The binder covered a mostly helical surface of the target, nitrogen regulatory protein P-II from Hyphomicrobiales. That surface mixes greasy patches with polar and charged side chains, and two loop residues sit at its edge. Both the structures and the binding effects reported here were computed; none was measured.

Target sequence: MKLVVGIIKPFRLNAVHNALHSLGVPGVTVYEAKGHGHQKGHSDIYGSVEYVAEFIPKLRIEVVVPDDMAPFAVQAIMGGARTGQSGDGKIYVQSLDEFIKIRTGEIGRAAL

Starting binder, a 67-residue minibinder: SNADLEPYKDFAKAEAESGKYSDAMIKGARKNPKLLERFINLMEKILGDKPKLFEKFVSDILAQVAQ

Computed backbone of the complex, before any changes:
């Protein structure tokens, strides 16, 4: 089992979700997130420099899929989320030691 | 409607023009023919306005799956 995570621009959520759904990915969890960005602040009237930290809205998308589906889930996130501009985000793929359905206790693929 | 997949078009066109699919995708497609079928159907929705490019995609991926 793989955990596939995408940090994406919020306006690409529908494209990513629809591509994942078309591939038969059964569940998607979405988290609101903020990415840290730096912009120069303004000087006050005495010349001191103030730095303004700006957090940019992102979404964290999580899907759990069988190993054979993971590269296709990555493809769906890439295609839906890529704009070619800065801030397009990143994808993380991790192996899961165990995946358990809370309601039934089903483990692994059966827990999907 | 394919409107929800419009953002995917540029990526899908570039992938189909290249004709190269990762070893991990090809291995997954061999192990899971239903997944390959769903991927082909997704690409048909995205590339529907470019039927020759879609035909190239199908030819290329099936050839790589077959080895």
């Amino acid at each position: 089992m793989k955990l596939v995570v995408g940090i994406i621009k919020p306006f690409r959520l529908n494209a990513v979700h629809n591509a994942l759904h078309s591939l038969g990915v059964p569940g998607v969890t979405v988290y609101e997130a903020k990415g840290h960005g730096h912009q120069k602040g303004h000087s006050d009237i005495y010349g001191s420099v103030e730095y303004v930290a700006e957090f940019i809205p992102k979404l964290r998308i999580e899907v759990v899929v069988p190993d054979d589906m993971a590269p296709f889930a990555v493809q769906a996130i890439m295609g839906g989320a890529r704009t070619g501009q800065s801030g397009d985000g990143k994808i993380y793929v991790q192996s899961l030691d165990e995946f358990i359905k809370i309601r039934t206790g089903e483990i692994g693929r059966a827990a999907l | 409607s394919n409107a929800d997949l419009e953002p995917y078009k540029d990526f899908a066109k570039a992938e189909a023009e290249s004709g190269k699919y990762s070893d991990a995708m090809i291995k997954g497609a061999r192990k899971n023919p239903k997944l390959l079928e769903r991927f082909i159907n997704l690409m048909e929705k995205i590339l529907g306005d470019k039927p020759k490019l879609f035909e190239k995609f199908v030819s290329d991926i099936l050839a790589q799956v077959a080895q």

On the target, one helical stretch offered R12, A15, N18, A19, S22 and L23, followed by loop residue G24. Another region offered D68, M69, P71, F72, Q75, A76, M78 and G79, with R82 in a loop nearby. The binder met these with three helices. Helix 1 contributed D4, L5, P7, Y8, F11 and E15; helix 2 contributed A24 and M25; helix 3 contributed L35, R38, F39 and L42. N32, in a loop, hydrogen-bonded to target D68. The starting design was the first incumbent, and each new design was compared with the incumbent of the moment.

## Design 1: L35E

The mutation L35E, in helix 3, had a strongly negative predicted effect, so the incumbent was unchanged. L35 had rested against target M69 and F72, two hydrophobic side chains. No reliable placement was predicted for E35, so its new contacts cannot be read. A likely reason is that a charged side chain was a poor substitute for a greasy one beside M69 and F72.

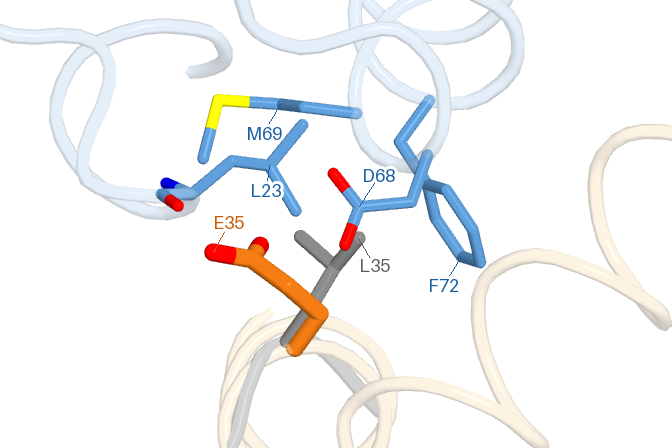
Close-up of L35E laid onto the earlier design's pose, with the old side chain gray, the new one orange and target residues L23, D68, M69 and F72 blue. Each close-up shows one of several predicted models, with close polar atoms joined by dashes; the text counts only contacts that most of the models share.

## Design 2: P7W

The mutation P7W, in helix 1, gave a negative predicted effect, and the starting design remained the incumbent. P7 had touched target R12 and A15. W7 kept both and added the target's own F11. The extra aromatic contact did not pay off in the prediction; perhaps the much larger side chain was hard to accommodate, though the contacts do not show this.

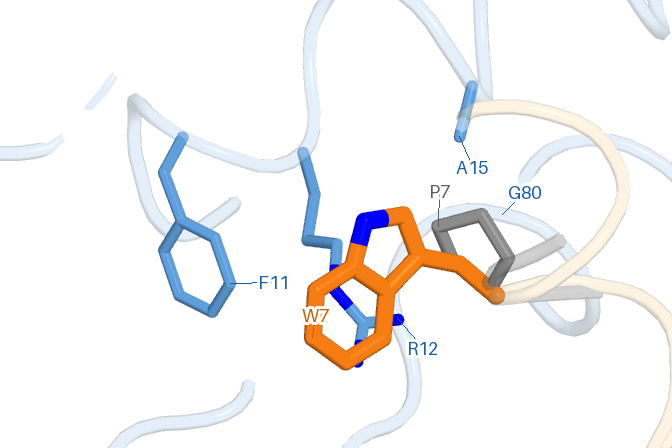
Close-up of P7W with target residues F11, R12, A15 and G80.

## Design 3: R38F

The mutation R38F, in helix 3, was predicted to have a strongly negative effect and was not kept. R38 had lain against target L23 and G24. F38 had no dependable predicted position, so its contacts are unknown. Phenylalanine is hydrophobic enough for L23, but it lacks arginine's positive charge and hydrogen-bonding ability, which may have mattered here.

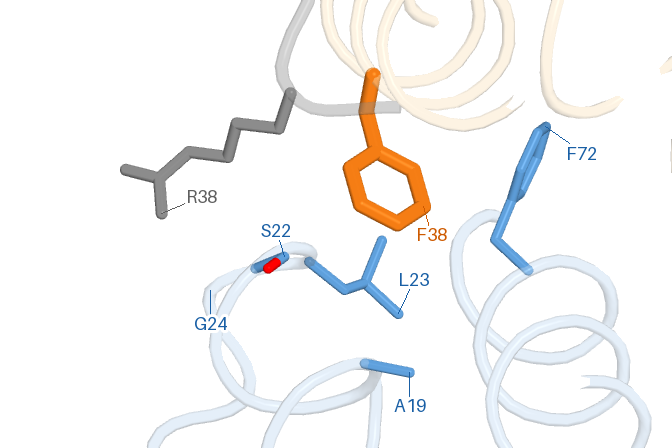
Close-up of R38F with target residues A19, S22, L23, G24 and F72.

## Design 4: A29W and K31N

This design joined two helix 2 mutations, A29W and K31N. The predicted effect of the pair was negative, leaving the incumbent in place. A29 had only grazed target F72, whereas W29 sat firmly against it. K31 had been marginally close to target D68, and N31 made no steady contact. Elsewhere, Y8 lost its hydrogen bond to the Q75 backbone, F39 its contact with F72, and L42 its contact with A19. The bulky tryptophan may have disturbed these neighbors, but the two mutations were not separated.

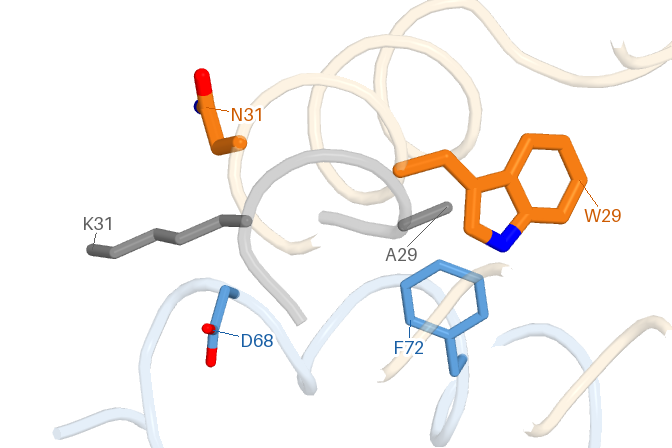
Close-up of A29W and K31N with target residues D68 and F72.

## Design 5: L42M

For the mutation L42M, in helix 3, the predicted effect was neutral, and the incumbent was retained. L42 had packed against target A19, S22 and L23, and M42 met the same three residues. Both side chains are hydrophobic and similar in size, which probably explains why the exchange made so little difference.

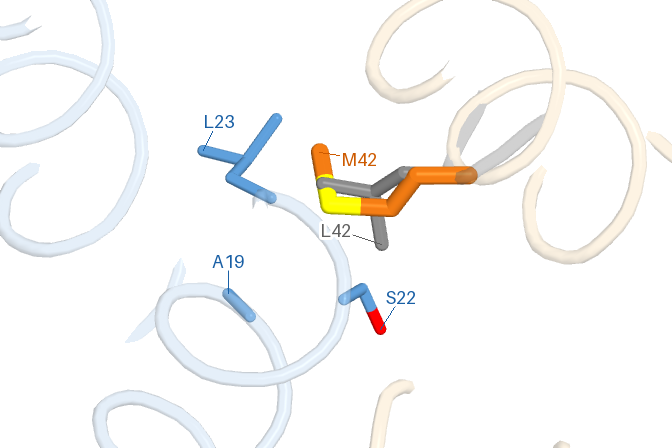
Close-up of L42M with target residues A19, S22 and L23.

## Design 6: Y8E

The mutation Y8E, in helix 1, brought a strongly negative predicted effect and was dropped. Y8 had done two jobs: its ring lay against target A19, A76 and G79, and its side chain hydrogen-bonded to the backbone of Q75. E8 could not be placed with confidence. Glutamate has no aromatic ring to cover these small residues, a plausible cause of the loss.

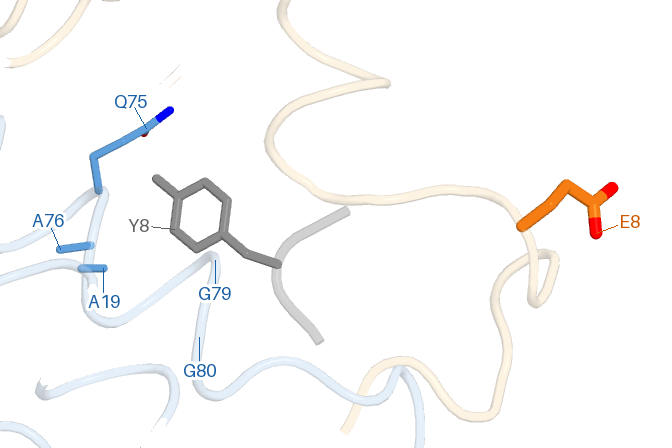
Close-up of Y8E laid onto the earlier design's pose, with target residues A19, Q75, A76, G79 and G80.

## Design 7: E15Q and M25E

Here E15Q in helix 1 was combined with M25E in helix 2, and the predicted effect was strongly negative. The incumbent stood. E15 had hydrogen-bonded to target Q75, while Q15 scarcely reached it. M25 had covered P71, F72 and Q75; E25 kept Q75, with a new hydrogen bond, but lost P71 and F72. Giving up hydrophobic contact for a charged group may have been costly, although the share of each mutation is unknown.

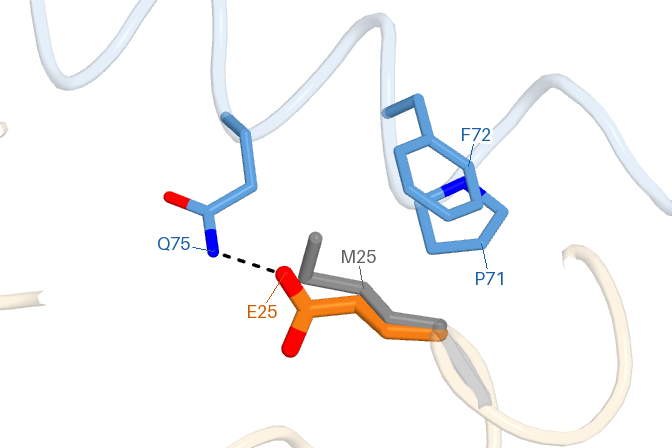
Close-up of M25E with target residues P71, F72 and Q75.

## Design 8: A14E

The mutation A14E, in helix 1, had a positive predicted effect, and the design became the new incumbent. A14 had made no steady contact with the target. E14 formed a salt bridge with target R82. The likely reason is simple: a negative side chain was placed within reach of a positive one, at a position where no existing contact had to be given up.

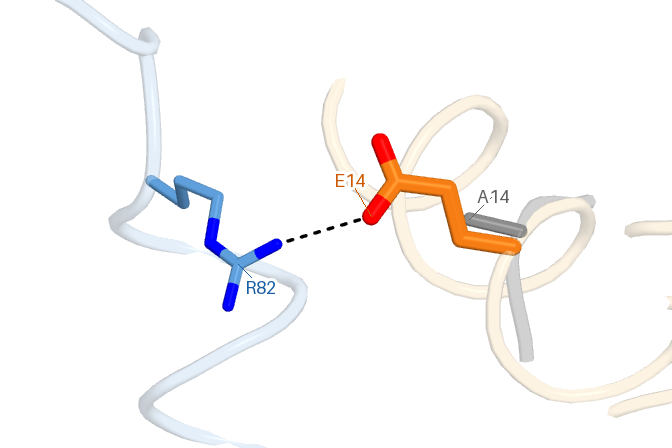
Close-up of A14E with target residue R82.

## Design 9: M25Q

Built on the incumbent carrying A14E, the mutation M25Q in helix 2 had a negative predicted effect and was not adopted. M25 had packed against target P71, F72 and Q75. Q25 still touched P71 and F72 and hydrogen-bonded to Q75. The new hydrogen bond evidently did not compensate in the prediction, perhaps because glutamine is more polar than this largely hydrophobic spot favors.

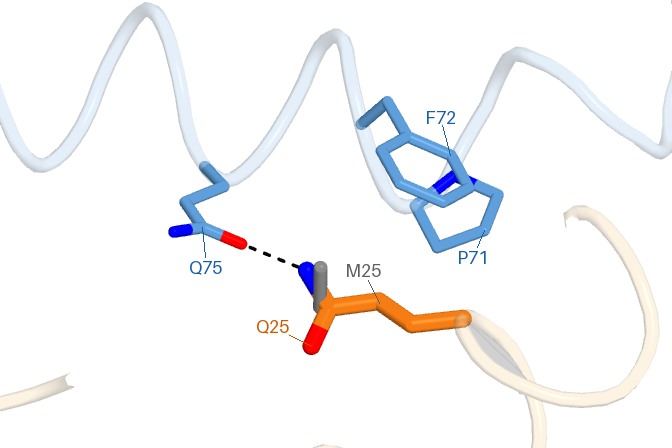
Close-up of M25Q with target residues P71, F72 and Q75.

## Design 10: K27E and G28A

The paired helix 2 mutations K27E and G28A gave a negative predicted effect, so A14E alone was still carried forward. Neither K27 nor E27 made steady contact with the target. G28 had just brushed D68 and F72, and A28 packed more closely on both. The added contact does not explain the decline, and the pair leaves open which mutation was responsible.

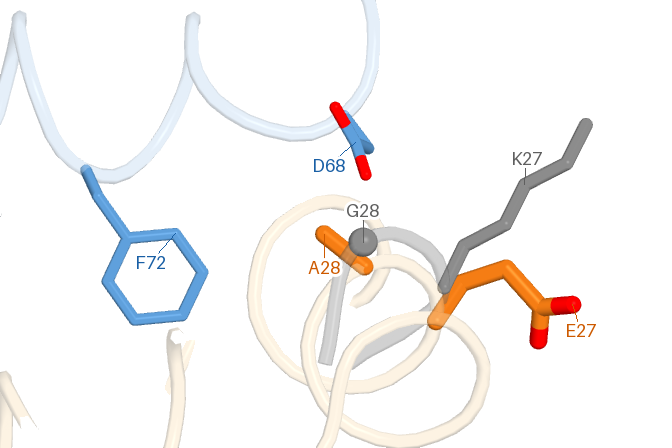
Close-up of G28A and K27E with target residues D68 and F72.

## Design 11: M25D and N32S

With M25D in helix 2 and N32S in the following loop, the predicted effect was strongly negative, and the incumbent held. M25 had covered target P71, F72 and Q75, and N32 had hydrogen-bonded to D68. Neither replacement had a trustworthy predicted position. Aspartate is short and charged, a poor match for P71 and F72, but the contribution of N32S cannot be separated.

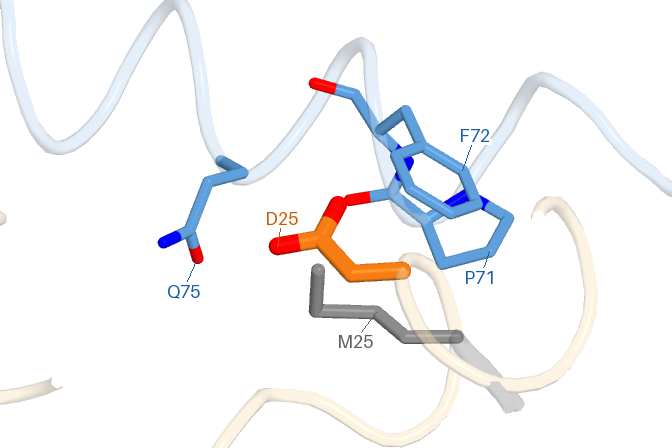
Close-up of M25D laid onto the earlier design's pose, with target residues P71, F72 and Q75.

## Design 12: L42F

The mutation L42F, in helix 3, was predicted to have a negative effect and was set aside. In the incumbent, L42 packed against target S22 and L23. F42 touched both and also A19. The contact list therefore does not account for the result; the larger, stiffer aromatic ring may simply have fitted less well than leucine.

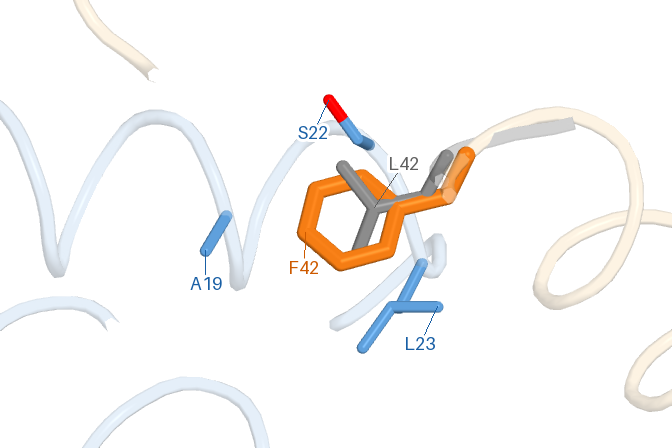
Close-up of L42F with target residues A19, S22 and L23.

## Design 13: A3Q and R38D

This design paired A3Q in helix 1 with R38D in helix 3. Its predicted effect was strongly negative, and the incumbent did not change. A3 had made no steady target contact, while R38 had packed against L23 and G24. Neither new side chain was placed reliably. R38D reversed the charge and shortened the side chain, a plausible source of trouble, though A3Q may have contributed.

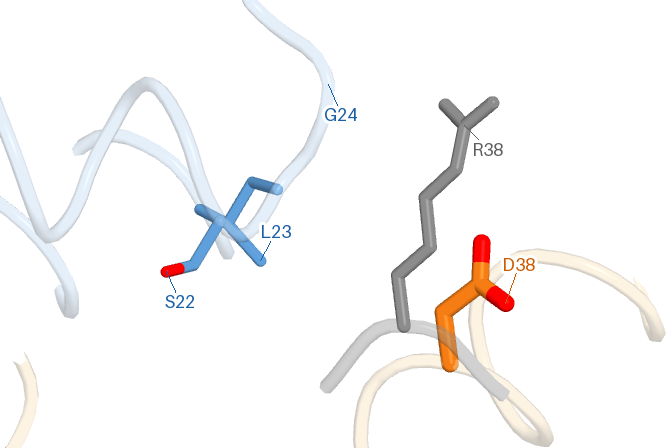
Close-up of R38D with target residues S22, L23 and G24.

## Design 14: L5F and P7I

Two helix 1 mutations, L5F and P7I, together produced a strongly negative predicted effect, and neither was kept. L5 had packed against target N18 and A19; F5 lost both and came only marginally near S22. I7 kept P7's contacts with R12 and A15, and D4 gained contact with A15. The visible loss was at position 5, where the larger ring may not have fitted, but the mutations were not tested apart.

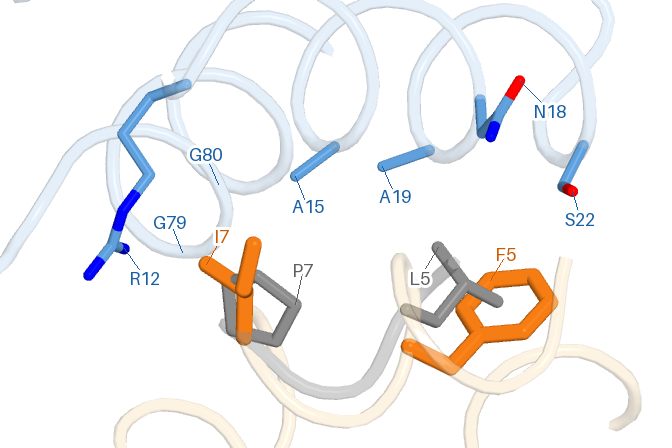
Close-up of P7I and L5F with target residues R12, A15, N18, A19, S22, G79 and G80.

## Design 15: R38M

The mutation R38M, in helix 3, had a strongly negative predicted effect, leaving the incumbent as it was. R38 had contacted target L23 and G24, and M38 kept only L23. Methionine is long and flexible but uncharged, so hydrophobic contact with L23 was apparently not enough to replace what arginine supplied.

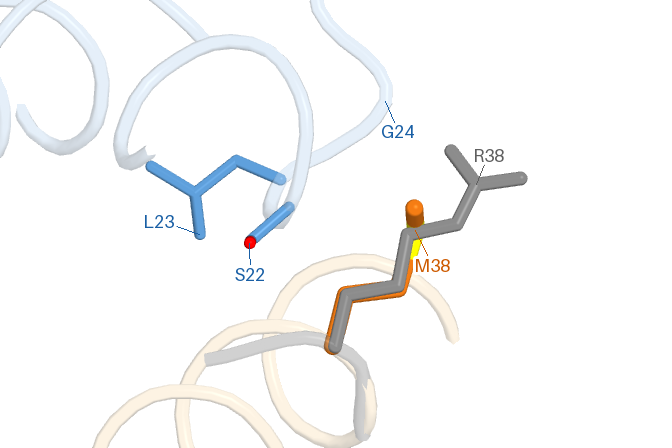
Close-up of R38M with target residues S22, L23 and G24.

## Design 16: L35Y

For the mutation L35Y, in helix 3, the predicted effect was negative, and L35 was retained. L35 had packed on target M69 and F72. Y35 kept both, added D68 and hydrogen-bonded to R109. Nearby, R38 gained a hydrogen bond to the L23 backbone but lost its packing on G24. On balance the contacts do not explain the result; tyrosine's extra bulk and polarity may have suited the site less well.

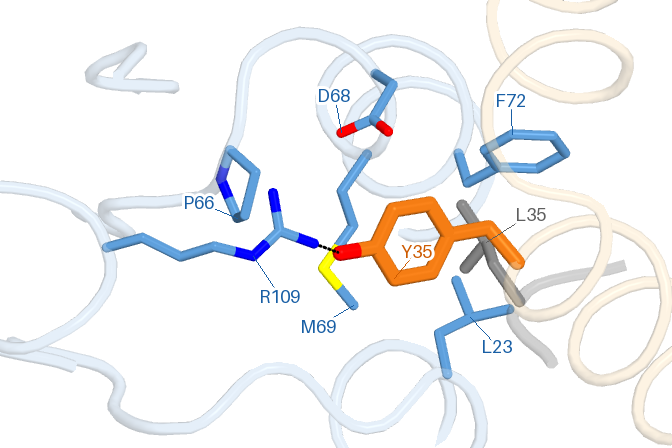
Close-up of L35Y with target residues L23, P66, D68, M69, F72 and R109.

## Design 17: D10P and K50E

The mutations D10P, in helix 1, and K50E, in a loop, together had a strongly positive predicted effect. This design became the incumbent, carrying A14E as well. None of the old or new side chains at these positions made steady contact with the target, so direct contacts do not explain the gain. An indirect effect on the binder itself is possible: proline restricts the backbone, and K50E reverses a charge. Which mutation mattered remains unresolved.

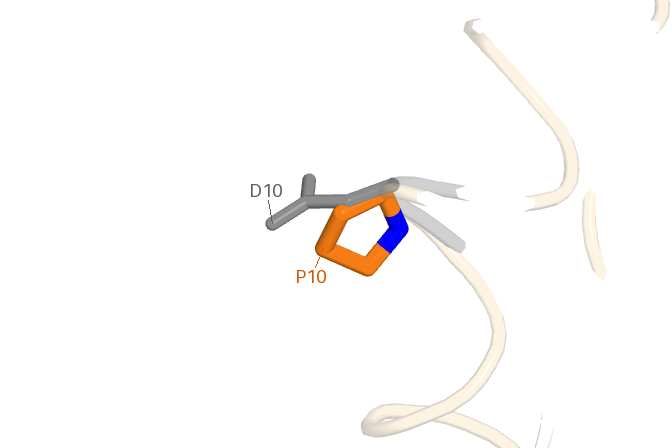
Close-up of D10P, with no target residue close enough to be drawn.

## Final design

The last incumbent was the best design overall, with a strongly positive predicted effect relative to the start. It differed by D10P, A14E and K50E.

Final binder: SNADLEPYKPFAKEEAESGKYSDAMIKGARKNPKLLERFINLMEKILGDEPKLFEKFVSDILAQVAQ

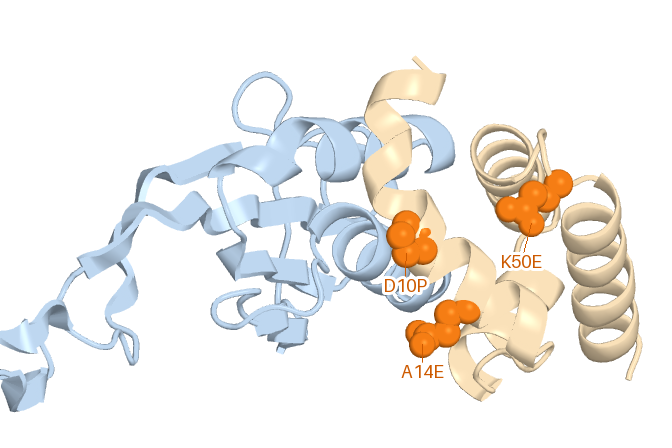
The whole final complex, with the target pale blue, the binder pale orange and the side chains that differ from the start shown as orange spheres.

## What this target wanted from a binder

The predictions favored hydrophobic side chains where the binder met the target's greasy patches. At position 25, facing P71, F72 and Q75, methionine was preferred to glutamine; glutamate and aspartate also fared badly, though each came with a second mutation. At position 35, against M69 and F72, leucine was favored over glutamate and tyrosine. At position 42, near A19, S22 and L23, leucine and methionine were equivalent, while phenylalanine was disfavored.

Some positions called for more specific chemistry. Y8 combined an aromatic surface with a hydrogen bond to the Q75 backbone, and glutamate was a poor replacement. Arginine was favored at position 38: phenylalanine and methionine each failed to replace it, and aspartate did no better in a paired design. A negative side chain at position 14 suited target R82.

The predictions advised against putting charge into the hydrophobic contacts, and against assuming that a larger side chain or an added contact must help. P7 was preferred to tryptophan, but the evidence on L5, E15, A29 and N32 came only from paired mutations and remains tentative. Finally, the gain from D10P with K50E suggested that positions away from the interface deserve attention too, even though its cause is unknown.